Side-chain swaps in a minibinder against a PepSY-like protein

The target is a PepSY-like domain-containing protein from Pontibacter sp. 172403-2.

Target sequence: MSVSFTSCQGEDVAPQDVPSVVTNTLMSAFPNATDLDWEKKNGSYEADFDIDTVDYEALLDASGKMLQVKHEITEVQLPETVKNTISQNYKDTRIDDAEMVEKGSDKYYQVELESSGPDQKLVFSADGVVQTDISYWD

Starting binder: GKYSHLTPAEQRFVLKEEYKARRKEFLLRNGLPYSGAEAESPEVQAVRRAMHFLRKAKVREVRAQ

Predicted complex (target, then binder):
Amino acid sequence: MSVSFTSCQGEDVAPQDVPSVVTNTLMSAFPNATDLDWEKKNGSYEADFDIDTVDYEALLDASGKMLQVKHEITEVQLPETVKNTISQNYKDTRIDDAEMVEKGSDKYYQVELESSGPDQKLVFSADGVVQTDISYWD
Amino acid sequence: GKYSHLTPAEQRFVLKEEYKARRKEFLLRNGLPYSGAEAESPEVQAVRRAMHFLRKAKVREVRAQ
């Protein structure tokens, strides 16, 4: 049992237990959100929802500040810079999953690469630079 | 059930991974591209939409336990 290193994975939270300022911020930003679920994560709140058929996630603090938002994208929607880095530096891989992450005014691209070895989960800047100091948001 | 020993967060994560695998298997079994520019075709995108809806329904089913 690896309890000593297990971080809190989040806990389902009923909509009525989410602070109203948090819910209000989310619904103002995403009025068409459907299939909304909430988790409490280390004093913050993570929403999982759909816009049309696109998976979205948002992380808000208890004061209602939007900390980061991501949604799934297709391979074609990745910046050419990111695709170029993958083709040059990660040969013999396939893009298995891609997401665009916004943190304030910054954009990052999360990519899961499939290969013959272990899958790789990478974070790229919009300029196609691998970010080693930013954790992959699962 | 199969998912009853998992937390709600773990259930969502596991189901996401399972349905990504089901989508890949379905596409490959039917000779359809799973990645790349060819996977942007209307046929492959329809499979992706179908798997998305099936996963969401499964999450609701599991949560109703």

Every structure and effect described here comes from computer prediction, not measurement.

1. The binder's loop residue Y34 rests against target R94. How does Y34→F compare with the parent, the best design so far? The swap is predicted to be tolerated, but is not kept. F34 only grazes target I95 and D96, which suggests that the tyrosine hydroxyl contributes little.

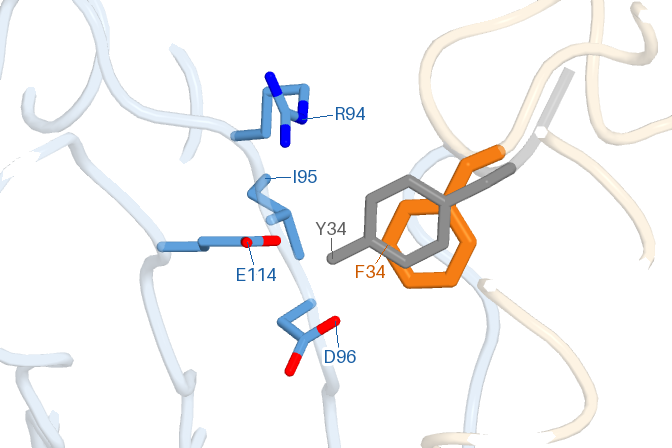
Y34→F near target R94, I95 and D96, with the old side chain gray, the new one orange and target residues blue. Throughout, dashed lines are the polar contacts of just the one model drawn; some don't hold up in repeat predictions, and the text doesn't count them.

2. In the binder's second helix, R49 brushes target T53 and F53 has no steady partner. What do R49→K and F53→I do together? They are predicted to improve binding, and both enter the parent. K49 sits against target T53, I53 just reaches it, and binder H52 gains contact with target V54. Smaller side chains may let the helix settle closer, though neither swap can be credited alone.

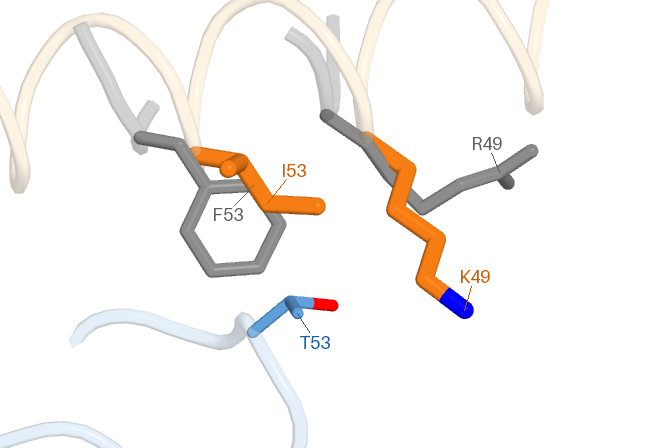
R49→K and F53→I beside target T53.

3. K16, in the binder's first helix, lies at the fringe of target D55 and E99. What follows from K16→I? The variant is predicted to bind far worse, and no reliable bound arrangement emerges. A positive charge among these acids may matter even without close contact.

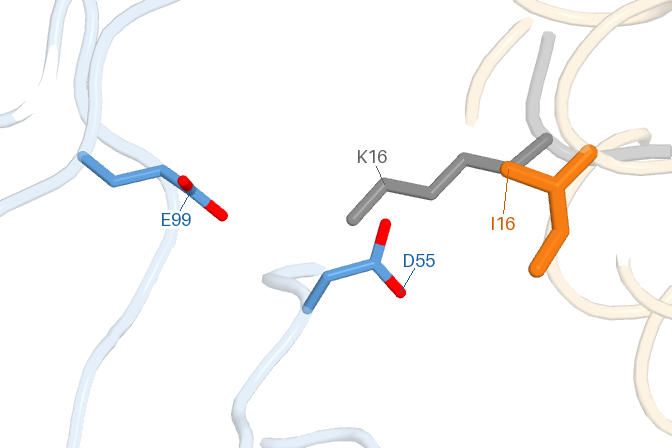
K16→I overlaid on the parent's pose, with target D55 and E99.

4. Further along that helix, binder K24 forms a salt bridge with target E114. How does K24→L fare? It is predicted to be very damaging, leaving the binder's placement uncertain. Leucine cannot pair with a carboxylate, so this bridge is probably an important anchor.

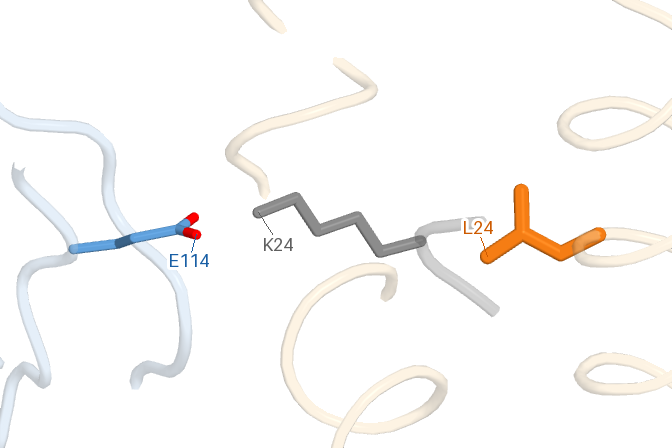
K24→L overlaid on the parent's pose, with target E114.

5. Binder A9, in the first helix, makes a backbone hydrogen bond to target D12, while R63, in the second, pairs with target D37. What is the effect of A9→V with R63→I? The combination is predicted to diminish binding. V9 lies against target G10, E11 and D12, I63 finds no lasting partner, and binder R12 trades target D48 for D12. This rearrangement may be costly, but either swap could be responsible.

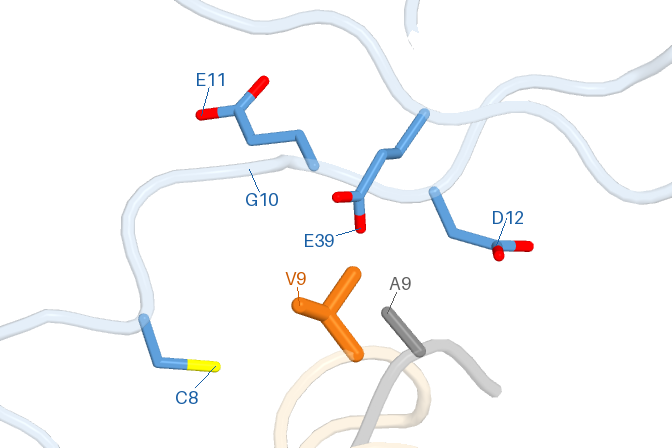
A9→V near target G10, E11 and D12.

6. The backbone of binder loop residue G36 hydrogen-bonds to target E75. What happens with G36→F? It is predicted to impair binding severely. The ring contacts target T74, E75, I95, D97 and A98, but position 36 loses its hydrogen bond and binder K20 its bridge to target D96. The added bulk probably displaces a loop that fits closely with glycine.

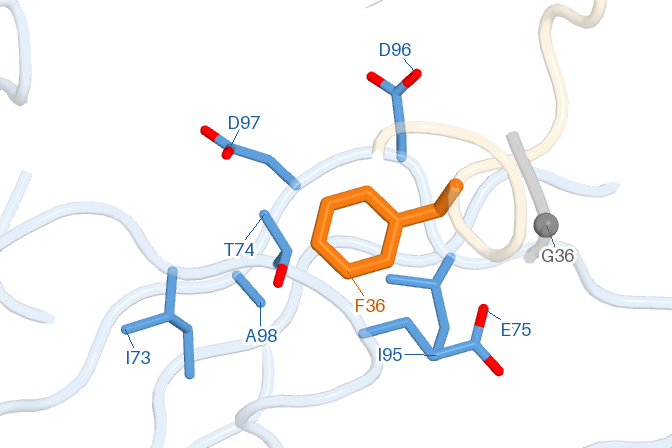
G36→F near target T74, E75, I95, D97 and A98, with the old binder overlaid on the new pose.

7. Binder R55, in the second helix, is salt-bridged to target D55. What does R55→E do? The variant is predicted to bind worse. Two negative charges now face each other, and although binder K16 picks up target D55, this apparently does not replace the arginine's bridge.

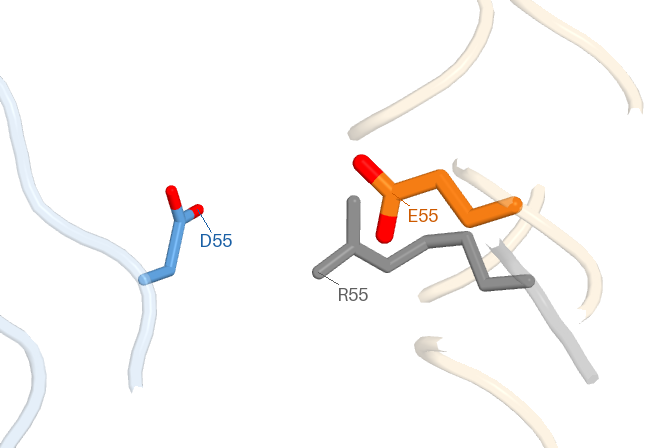
R55→E opposite target D55.

8. Near the start of the first helix, binder P8 leans on target D12. How does P8→R compare? It is predicted to boost binding and is carried forward. R8 keeps that contact, adds a backbone hydrogen bond to target D12 and forms a salt bridge with target D37. Arginine likely suits this acidic patch because it offers both a positive charge and the backbone NH that proline lacks.

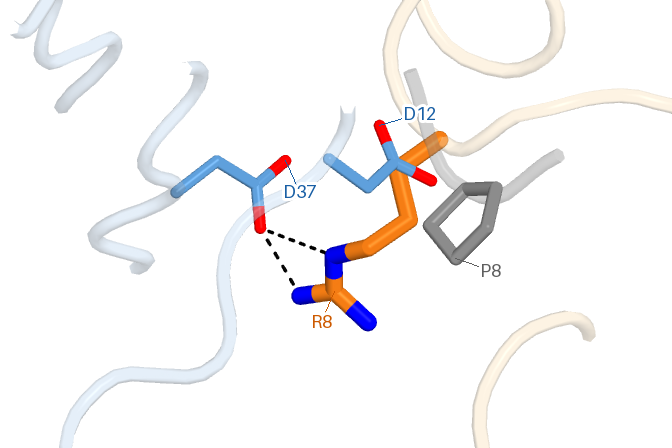
P8→R with target D12 and D37.

9. Binder H52, in the second helix, nestles against target D50, T53 and V54, hydrogen-bonding to D50 and the T53 backbone. What comes of H52→W? The swap is predicted to be damaging. W52 keeps the backbone bond and gains one to target D55, but loses the D50 bond and V54 contact. Histidine's smaller ring, with its two nitrogens, seems the closer match.

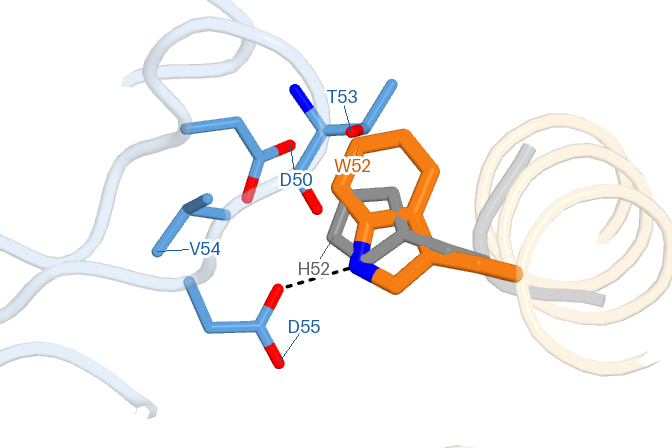
H52→W among target D50, T53, V54 and D55.

10. With binder R55 still paired to target D55, what does R55→I bring? Binding is predicted to diminish sharply. I55 makes no steady contact, and binder R12 and K20 lose bridges to target D37 and D96. Both replacements at this position point to a need for arginine's salt bridge, though the contacts do not explain why isoleucine costs more than glutamate.

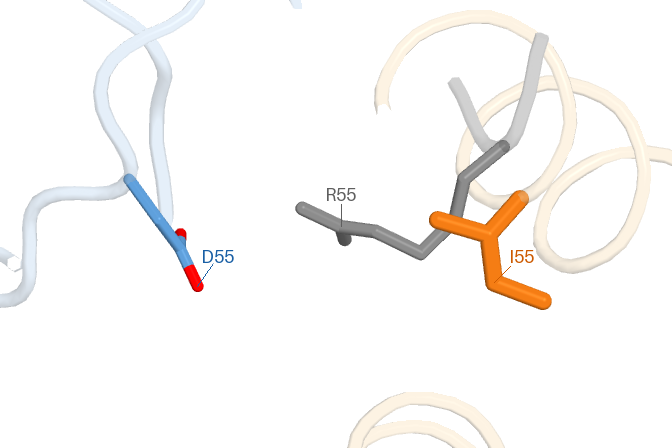
R55→I opposite target D55.

11. Binder E17, in the first helix, sits near the like charges of target D96 and E112, and Y34 now both touches and hydrogen-bonds to target R94. What do E17→I and Y34→L do? Together they are predicted to leave binding about the same, and the parent stays. I17 has no stable partner, while L34 still touches target R94. Relief from repulsion may offset the lost hydrogen bond, or neither may matter much.

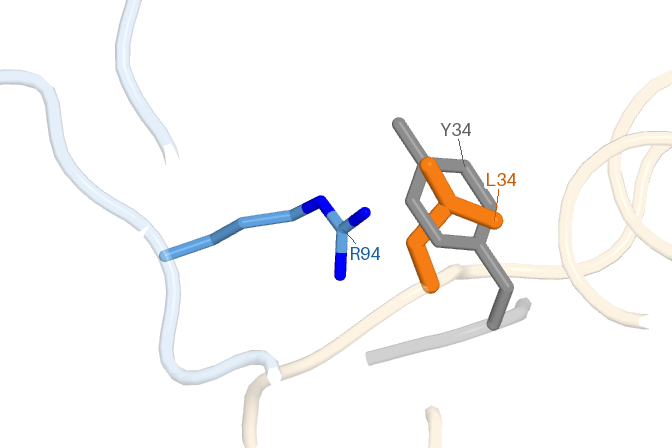
Y34→L beside target R94.

12. In the binder's loop, E40 hydrogen-bonds to target T74 and touches V76. How does E40→R fare? It is predicted to impair binding greatly, with no dependable model of the complex. Arginine cannot accept a hydrogen bond as glutamate does, which may deprive the loop of its hold.

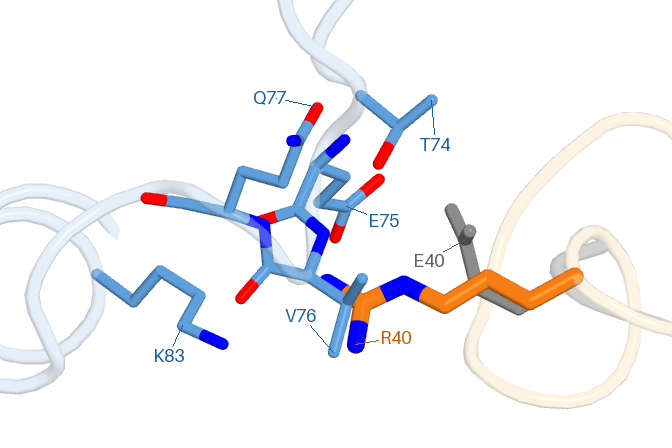
E40→R overlaid on the parent's pose, with target T74, E75 and V76.

13. Binder K16 now pairs with target D97, and Y34 bonds to target R94. What results from K16→R with Y34→F? The variant is predicted to bind much worse. R16 bridges target D55 and D97, while F34 touches target R94 without a hydrogen bond. Since Y34→F is tolerated in an earlier parent, suspicion falls on R16, but its contacts offer no explanation.

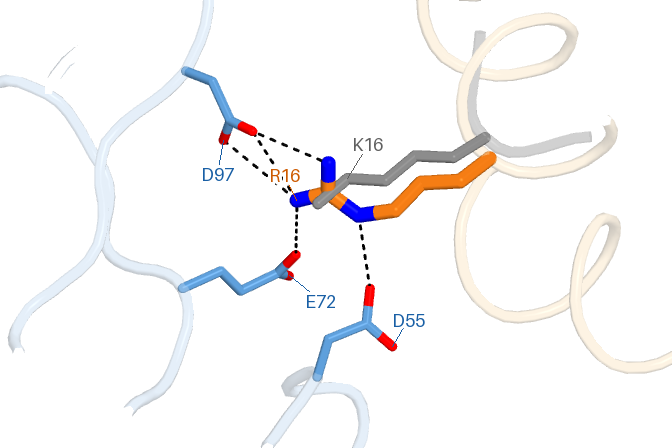
K16→R near target D55, E72 and D97.

14. Binder T7, just before the first helix, skims target D12, and K16 bridges target D97. What about T7→H with K16→H? The pair is predicted to be damaging. H7 still skims target D12, and H16 hardly reaches target D55, E72 and D97. The lost bridge is a plausible cause, though the swaps are not separated and trial 13 suggests that charge alone is insufficient at position 16.

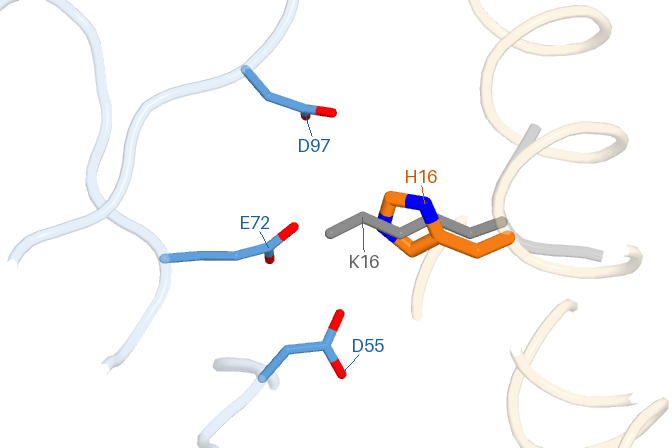
K16→H near target D55, E72 and D97.

15. In the binder's loop, Y34 hydrogen-bonds to target R94 and the G36 backbone to target E75. How do Y34→W and G36→H compare? They are predicted to diminish binding heavily. W34 lies against target R94 and E114, H36 meets target D97, and both hydrogen bonds disappear. Crowding at position 36 would fit trial 6, although tryptophan may share the blame.

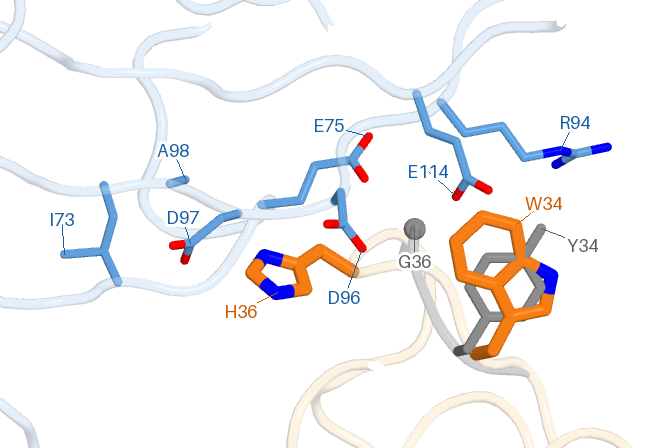
Y34→W and G36→H near target E75, R94, D97 and E114, with the old binder overlaid on the new pose.

16. Near the end of the second helix, binder R63 forms a salt bridge with target D37. What does R63→Q do? It is predicted to be advantageous and joins the parent. Q63 makes only glancing contact with target D37, and binder K16 gains a bridge to target D55. With binder R8 and R12 already engaging that D37, a third arginine may be surplus.

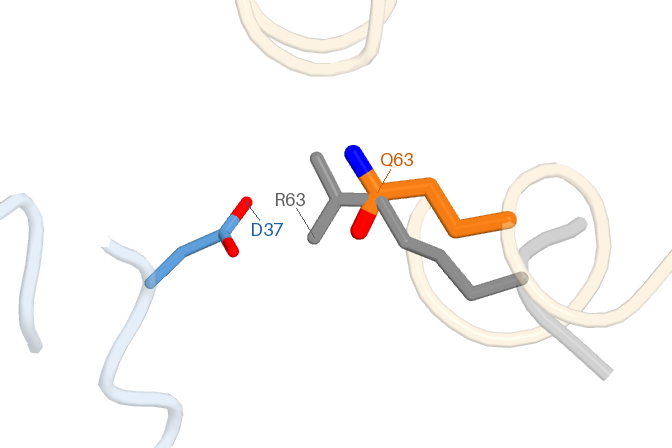
R63→Q beside target D37.

17. Binder R8 engages target D12 and D37, and K49 rests on target T53. What follows from restoring the starting residues with R8→P and K49→R? The reversal is predicted to impair binding. P8 touches target D12 but gives up the hydrogen bond and salt bridge, and R49 only brushes target T53. Trial 8 suggests that losing R8 accounts for at least part of this.

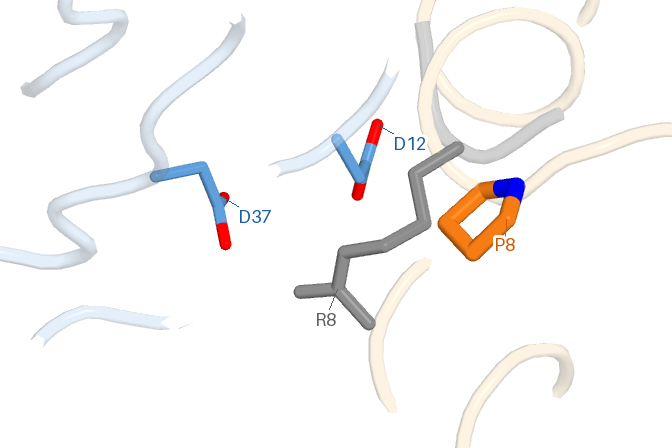
R8→P with target D12 and D37.

18. Binder E40 lies against target T74 and V76, hydrogen-bonding to T74. What is the effect of E40→I? The variant is predicted to bind worse. I40 holds no steady contact, even with hydrophobic V76 nearby. As in trial 12, glutamate's hydrogen bond seems to be what secures this part of the loop.

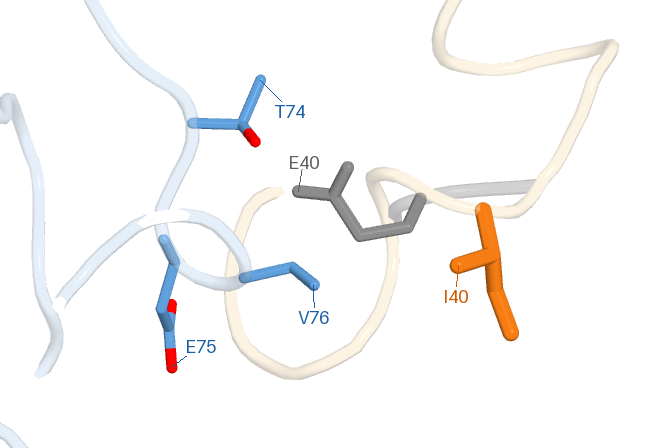
E40→I near target T74, E75 and V76.

The best design overall comes from trial 16 and carries P8→R, R49→K, F53→I and R63→Q. It is predicted to bind far better than the starting binder, with a confidently modelled interface.

Final binder: GKYSHLTRAEQRFVLKEEYKARRKEFLLRNGLPYSGAEAESPEVQAVRKAMHILRKAKVREVQAQ

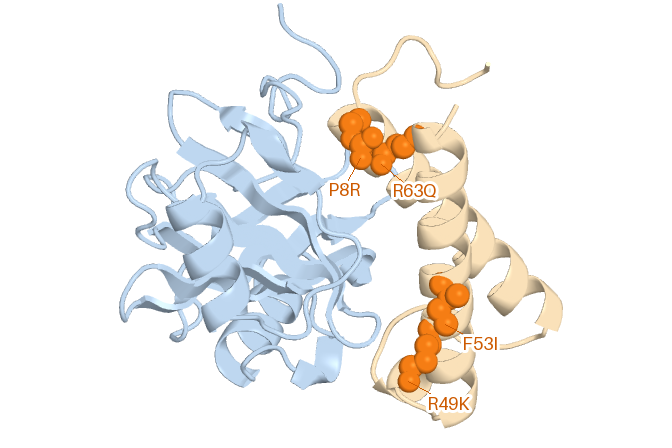
The final complex, with the target pale blue, the binder pale orange and side chains that differ from the start shown as orange spheres.

The predictions favor well-placed positive side chains facing this acidic target: binder R8 at target D12 and D37, K24 at target E114, and K16 and R55 at target D55. Lysine fares best at position 16. Binder R12, K20, K56 and R60 make further modelled salt bridges, though no trial tests them.

Elsewhere, shape and hydrogen bonding appear to count most. The models prefer binder G36 against target E75, E40 bonded to target T74, and H52 beside target D50, with K49 and I53 together at target T53. Position 34 accepts phenylalanine and, alongside E17→I, leucine, while position 63 does better with neutral glutamine than with arginine.

The predictions argue against hydrophobic residues at binder positions 16, 24, 40 and 55, charge reversal at 40 or 55, and added bulk at 36 or 52.